# Shaping a helical minibinder against BolA

The binder covered a surface of BolA, a DNA-binding transcriptional regulator from Paracoccaceae, made up of one helix, a neighbouring strand and nearby loops. The helix presented arginines and histidines around an exposed isoleucine.

Target sequence: MIKLERTADHIEKTLREAFNPQELEVSDVSEAHRGHSGFQEGGESHFEVRITATHFSGMSRIAQHRAIHAALGRDCIERIHALALTVRGV

Starting binder, 87 residues: SDEELRQLVADFKSDVALVKRILAGAPRKFLVEQLKQYMAILKEIYLQFSNMLKKAGTKEGRKLRKQLKRAYKKLMKELKKKVKELQ

Modelled complex:
Amino acid sequence: MIKLERTADHIEKTLREAFNPQELEVSDVSEAHRGHSGFQEGGESHFEVRITATHFSGMSRIAQHRAIHAALGRDCIERIHALALTVRGV
Amino acid sequence: SDEELRQLVADFKSDVALVKRILAGAPRKFLVEQLKQYMAILKEIYLQFSNMLKKAGTKEGRKLRKQLKRAYKKLMKELKKKVKELQ
Repeated sequence: MIKLERTADHIEKTLREAFNPQELEVSDVSEAHRGHSGFQEGGESHFEVRITATHFSGMSRIAQHRAIHAALGRDCIERIHALALTVRGV
Repeated sequence: SDEELRQLVADFKSDVALVKRILAGAPRKFLVEQLKQYMAILKEIYLQFSNMLKKAGTKEGRKLRKQLKRAYKKLMKELKKKVKELQ
């Protein structure tokens, strides 16, 4: 057993713990980007996140992205080639 | 709708303006790190909005995608130059 956790599952767990969201969807969409910049065989390069949480109410889009980056941490952010965020407050 | 697509470009320009305001107030000794963080965030937003404009599959969407790209490239050139000057 070499790896026990997929990056999408790690992202979901981390964001759920950090923000206690009302809505959270995390998708590895790497296959849809085959043949484009940053594509890696085996997935784990391109992610979409849809998150709704009270924490994001009244925040600018820039602040929302900063908060999510801080929660995921540098190691996680550096592993990912592309992260598409749809962020909503309540 | 074409109005929703135009709003994406307007929203991006608003995000750009906000970042410029934040960086103008930043302490000089932390500015390079803050520049790099905001460049990464702006790239994320740009790629998302560019993809949404592409998926629309319309002439207006393609026109707006070019406007978005110009705004993004202009800002990134300015920020990269500033990073180089501070290092």

All structures and outcomes here were computed, and none was confirmed by experiment.

In the starting model, the binder's first helix lay against target Arg61 and Ile62, while its second ran past target Arg66, His65 and His69 to the strand at Leu85. Each step edited the working design, meaning the best so far, and was judged against it.

## The charged face of the target helix

The first step was D15N+E44K. Binder Asp15 had formed a salt bridge with target Arg61 and touched Ile62, and Glu44 had hydrogen-bonded to target His65 and His69. Under this variant, interaction was predicted to be strongly disfavoured, and it was dropped. The binder could not be placed reliably. Losing two acids and adding a lysine probably suited this basic surface poorly.

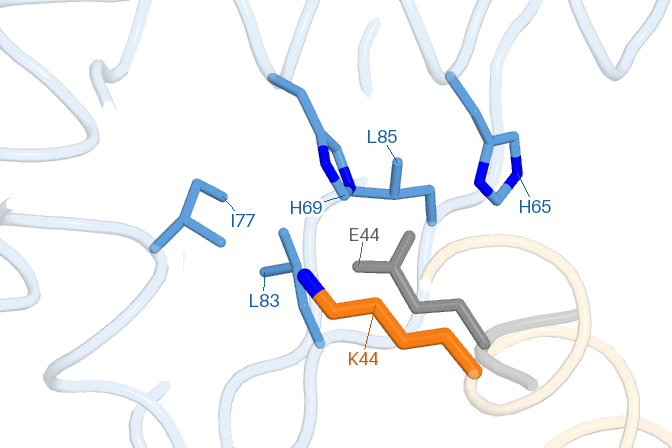
E44K laid onto the earlier pose near target His65 and His69, with the old side chain gray, the new one orange and target residues blue. Only one of the repeated predictions is pictured each time, with dashes for its possible hydrogen bonds; the discussion ignores those that don't recur across predictions.

In Q34E+Q37P, binder Gln34 had lacked a steady partner and Gln37 had hydrogen-bonded to target Arg66. The pair was expected to leave the binder better able to bind, and both edits were kept. Glu34 formed a salt bridge with Arg66, while Pro37 only grazed it and binder Tyr38 lost its hydrogen bond to it. The charge pair plausibly outweighed those losses, though the edits were not separated.

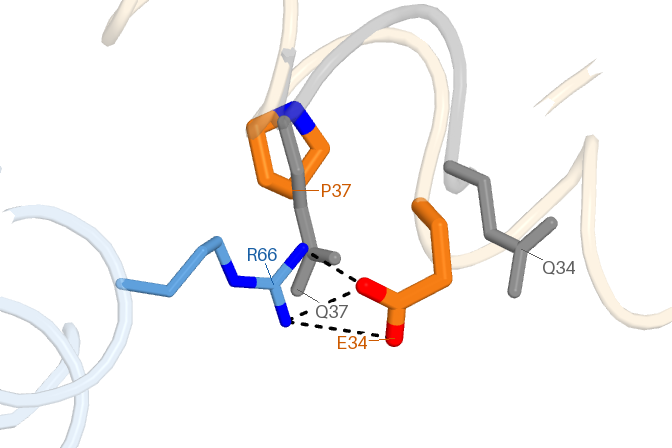
Q34E+Q37P beside target Arg66.

I45A+F49Y changed two binder residues that had rested against target Arg61, with Ile45 also meeting His65. Put simply, the modelled binder stuck far less tightly, and neither edit stayed. No dependable pose emerged. Alanine may have left a hollow, or the tyrosine hydroxyl may have fitted poorly.

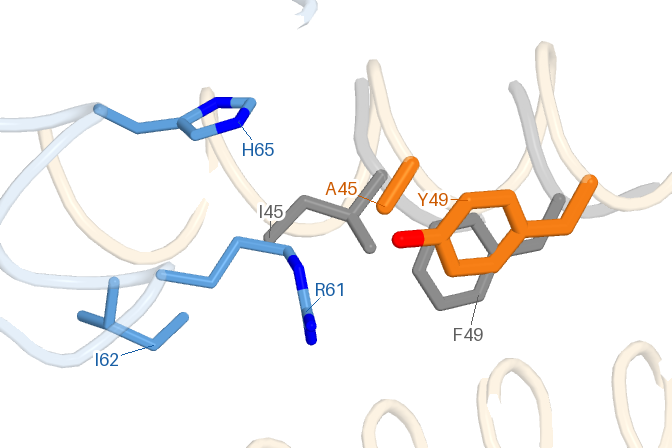
I45A+F49Y laid onto the earlier pose, with target Arg61, Ile62 and His65.

D11Q+I45D replaced binder Asp11, which had paired with target Arg61, and the same Ile45. Binding was computed to be heavily disfavoured, so the working design stood. The placement was again uncertain, but giving up a salt bridge and burying a carboxylate could each have been costly.

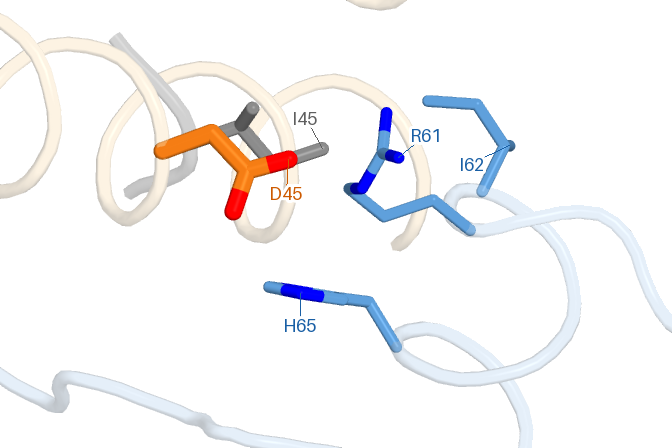
I45D superimposed on the earlier pose, near target Arg61, Ile62 and His65.

D11E+E44A lengthened the acid facing target Arg61 and trimmed binder Glu44, which had bonded to both histidines and touched target Leu83. The variant was predicted to be less able to bind and was set aside. Glu11 kept the salt bridge, whereas Ala44 scarcely reached His69 or Leu83, making the lost hydrogen bonds the likelier cause.

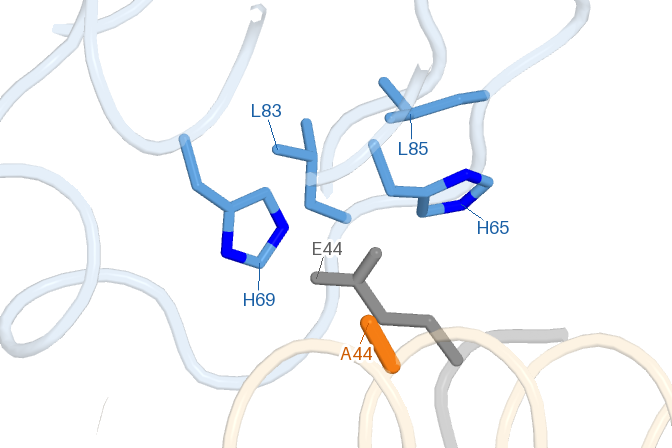
E44A among target His65, His69, Leu83 and Leu85.

In I22Y+E34M, binder Ile22 had brushed target Ile62 and Glu34 had paired with target Arg66. The modelled binder held on much less tightly, and both edits were discarded. Tyr22 remained peripheral, and Met34 hardly met Arg66. That pointed to the missing salt bridge, although a cost from the tyrosine could not be excluded.

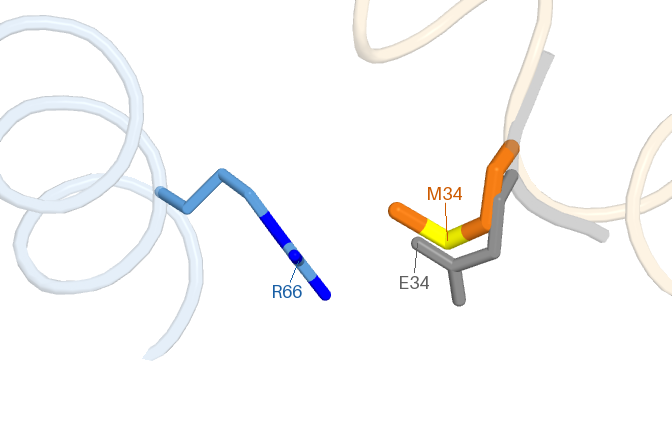
E34M beside target Arg66.

## Around target Ser60 and Ile62

L18E+N51D altered binder Leu18, which had leaned on target Ile62, and Asn51, which had no lasting contact. Interaction was predicted to be favoured, and both edits entered the working design. Glu18 stayed against Ile62 and added a hydrogen bond to target Ser60, while Asp51 found no partner. Binder Pro37 and Ile41 also settled against target Arg66 and His69, respectively. Glutamate seemed to offer both a stem for packing and a polar tip, though the pair's added negative charge may also have helped.

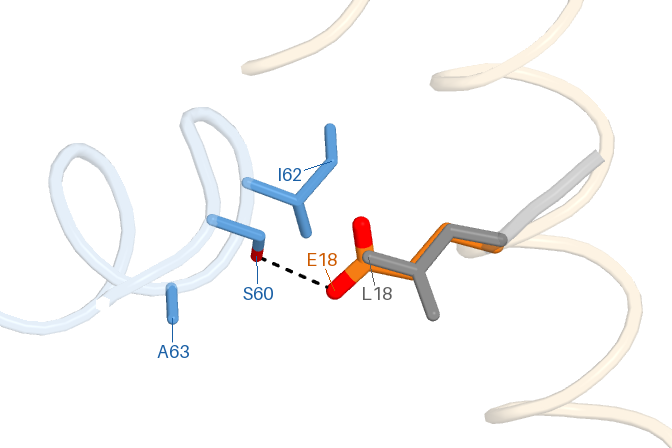
L18E with target Ser60, Ile62 and Ala63.

Next came V19L+Y38Q. Binder Val19 and Tyr38 had both contacted target Ile62, and the tyrosine had also lain against Arg66. This was expected to leave the binder far less able to bind, and it was not kept. Leu19 had no steady contact and Gln38 retained only Arg66, suggesting that the hydrophobic cover over Ile62 mattered.

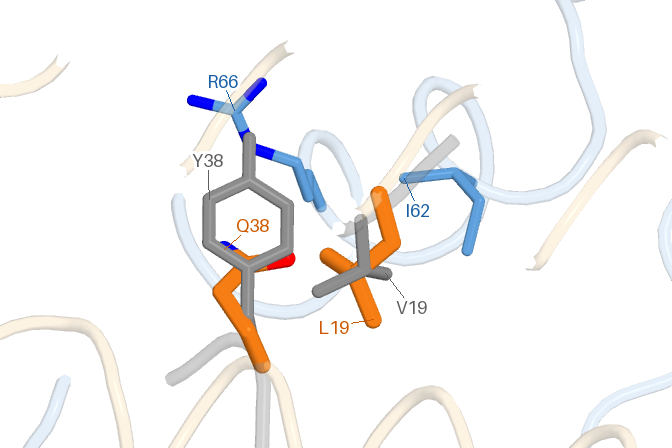
V19L+Y38Q with target Ile62 and Arg66.

E18R+E44L replaced binder Glu18, at target Ser60 and Ile62, and Glu44, at target His65, His69 and Leu83. In the prediction, the binder stuck far more weakly, and the variant was dropped. There was no trustworthy pose to inspect. Both edits removed hydrogen-bonding acids, and the basic target helix may have repelled the arginine.

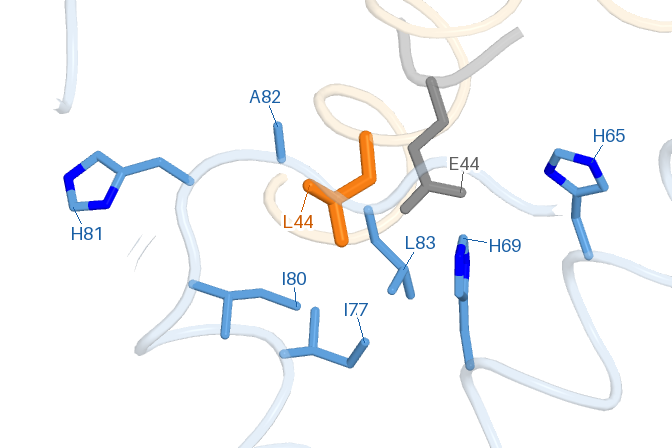
E44L with target His65, His69, His81 and Leu83.

## The middle of the interface and its margins

E18D+I41A shortened binder Glu18, the partner of target Ser60, and Ile41, which had sat against target His65, Arg66 and His69. Interaction was computed to be disfavoured, and neither edit was retained. Asp18 touched Ser60 without the hydrogen bond and lost Ile62, while Ala41 made only glancing contacts. Both seemed too short, despite some new packing nearby.

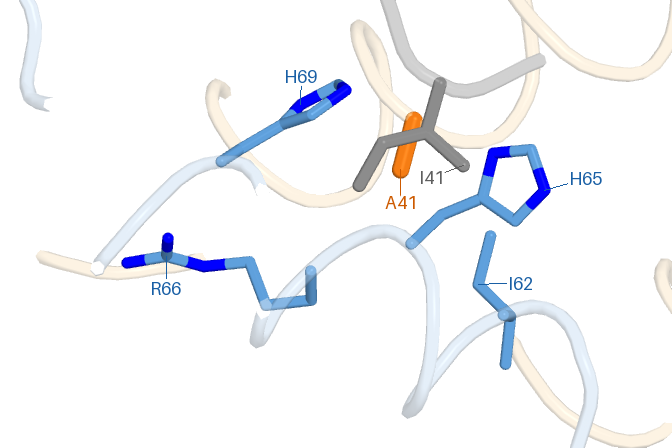
I41A facing target Ile62, His65, Arg66 and His69.

In V19Y+Q48L, binder Val19 had touched target Ile62 and Gln48 had hydrogen-bonded to the backbone of target Leu85. The binder was predicted to be much less able to bind, so the working design stood. Tyr19 still met Ile62, but the leucine side chain could not bond to the strand. That loss was a plausible cause, as was crowding at position 19: in both variants with a larger residue there, binder Pro37 and Glu44 lost some packing.

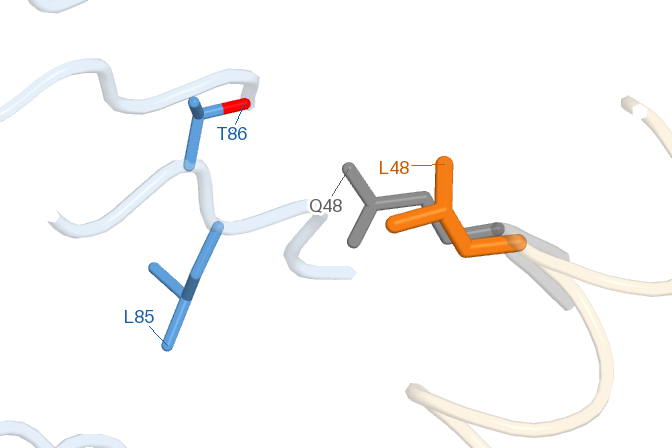
Q48L beside target Leu85 and Thr86.

P37D+I45N changed binder Pro37, then resting on target Arg66, and Ile45, against target Arg61 and His65. Simply put, the modelled grip loosened, and the pair was rejected. Asp37 gained a salt bridge to Arg66 and a hydrogen bond to target His69, but binder Glu34 lost its own bridge. Asn45 made little contact, and binder Glu44 lost its bond to His65. Apparently one salt bridge had merely replaced another while packing was given up.

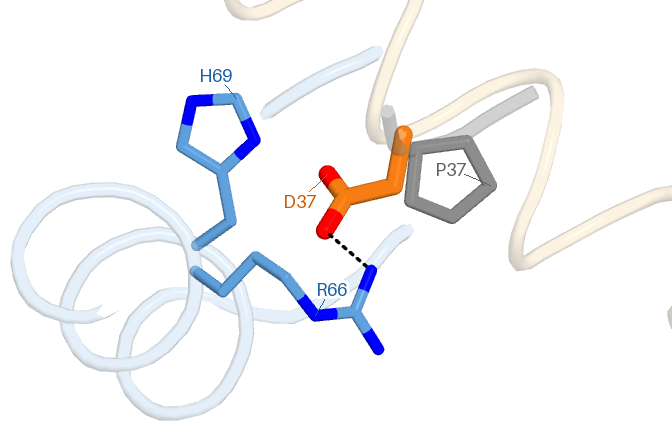
P37D with target Arg66 and His69.

I41H alone replaced the binder isoleucine seated among target His65, Arg66 and His69. Interaction was predicted to be sharply disfavoured, and Ile41 stayed. The model gave no reliable arrangement. A flat, polar ring probably could not fill the space as a branched hydrocarbon had.

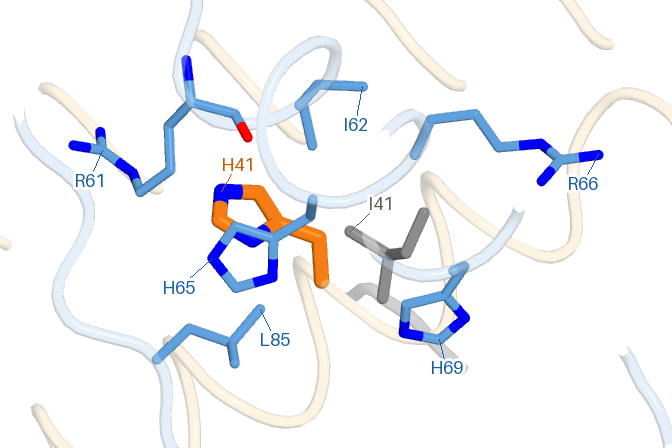
I41H laid onto the earlier pose, facing target His65, Arg66 and His69.

A40T enlarged binder Ala40, which had only skimmed target His69. The binder was expected to be about as able to bind as before, and the edit was not adopted. Thr40 was equally marginal, and the contact shifts elsewhere, including loss of the bond from binder Glu44 to target His65, seemed to have little net effect.

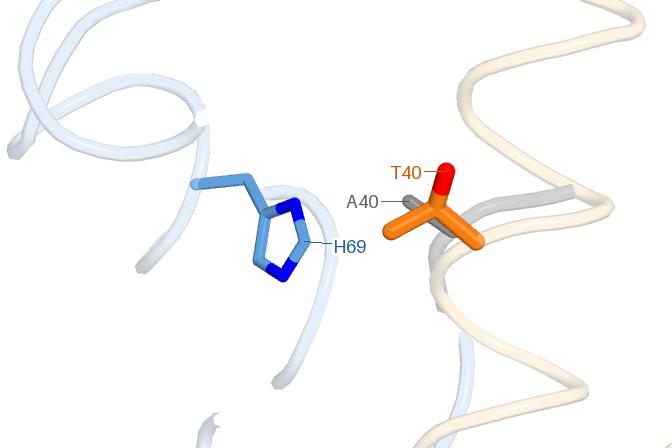
A40T near target His69.

V16I+L75V changed residues in the binder's first and third helices, neither in steady contact with the target. The modelled binder stuck much as before, and the edits were left out. Neither new side chain engaged BolA, so these conservative swaps were presumably absorbed within the binder.

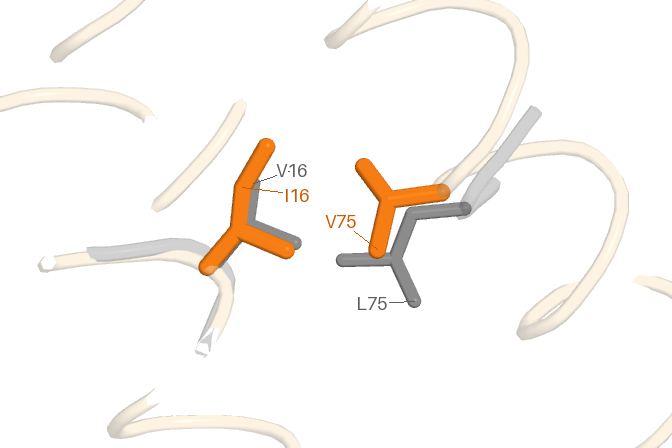
V16I+L75V, with no target residue close enough to draw.

In E18K+E33L, binder Glu18 had bonded to target Ser60 and touched Ile62, while Glu33 had no regular partner. Binding was computed to be disfavoured, and the variant was discarded. Lys18 reached Ser60 without a hydrogen bond and left Ile62, and Leu33 stayed unengaged. Both the lost contacts and the more positive charge could have contributed.

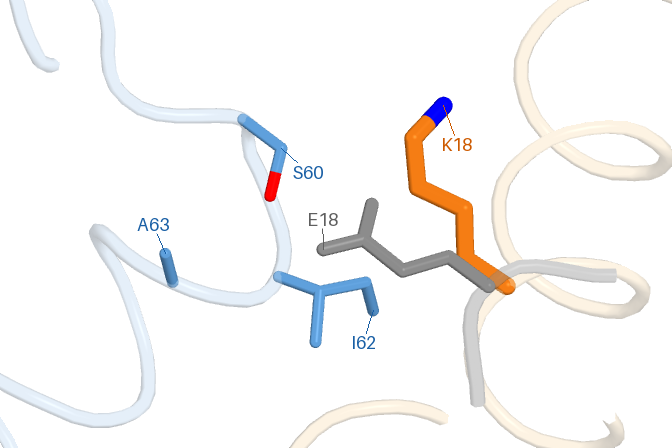
E18K with target Ser60, Ile62 and Ala63.

## The strand edge and the adjoining helix

E44Q put an amide in place of the binder acid that had bonded to target His65 and His69 and touched Leu83. This was predicted to leave the binder better able to bind, and it was carried forward. Gln44 switched to hydrogen bonds with the backbone of target His81 and Leu83, lying against Ala82 and Leu83. Binder Gln48 gained contact with target Ala84, as did Asp11 and Asp15 with the side of target Arg61 through added packing. An amide donates hydrogen bonds as well as accepting them, which probably suited the exposed backbone.

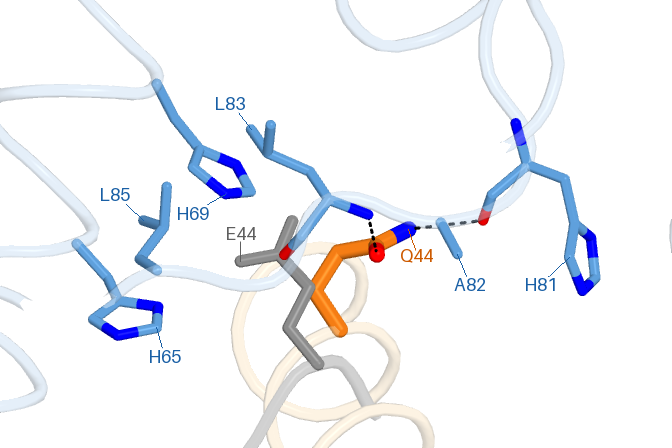
E44Q with target His65, His69, His81, Ala82 and Leu83.

Y38F removed the hydroxyl from binder Tyr38, which had lain across target Ile62 and Arg66. The modelled binder stuck about as tightly, and tyrosine was retained. Phe38 made the same contacts, implying that the ring did the work.

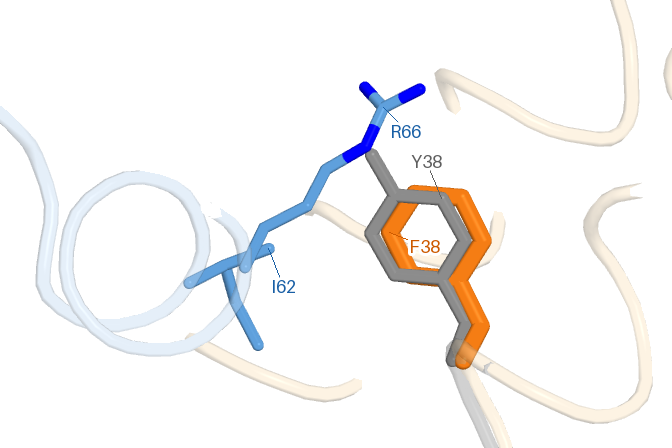
Y38F against target Ile62 and Arg66.

## The whole interface

The best design carried L18E+Q34E+Q37P+E44Q+N51D. It was predicted to bind far better than the starting binder, with a confidently modelled interface.

Final sequence: SDEELRQLVADFKSDVAEVKRILAGAPRKFLVEELKPYMAILKQIYLQFSDMLKKAGTKEGRKLRKQLKRAYKKLMKELKKKVKELQ

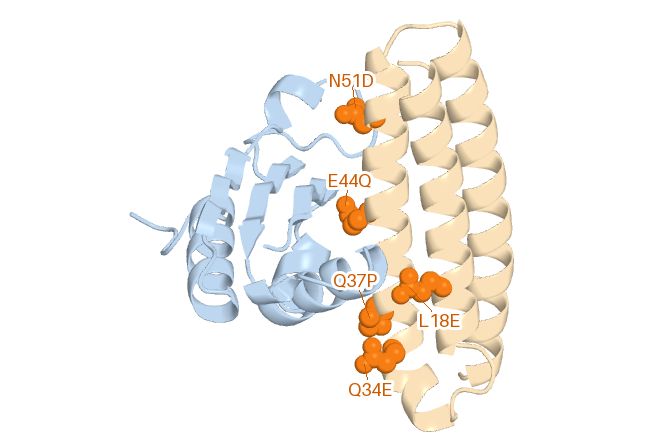
The final complex, with the target pale blue, the binder pale orange and side chains that differ from the start as orange spheres.

The predictions favoured a hydrophobic centre bordered by acids. At the centre, binder Val19 and an aromatic ring at position 38 covered target Ile62, while Ile41, Ile45 and Phe49 lay along the target helix. Around them, binder Asp11 and Asp15 paired with target Arg61, Glu34 paired with target Arg66, and Glu18 had the length to reach both target Ser60 and Ile62. Along the strand edge, the favoured design used glutamines at binder positions 44 and 48 to hydrogen-bond to the target backbone.

The predictions argued against small or polar residues at binder positions 41 and 45, positive charge at 18 or 44, extra bulk at 19, and loss of the acid at 34, the ring at 38 or hydrogen bonding at 44 and 48. Most of those warnings came from paired edits and were therefore less certain than the predicted preferences for isoleucine over histidine at 41 and glutamine over glutamate at 44.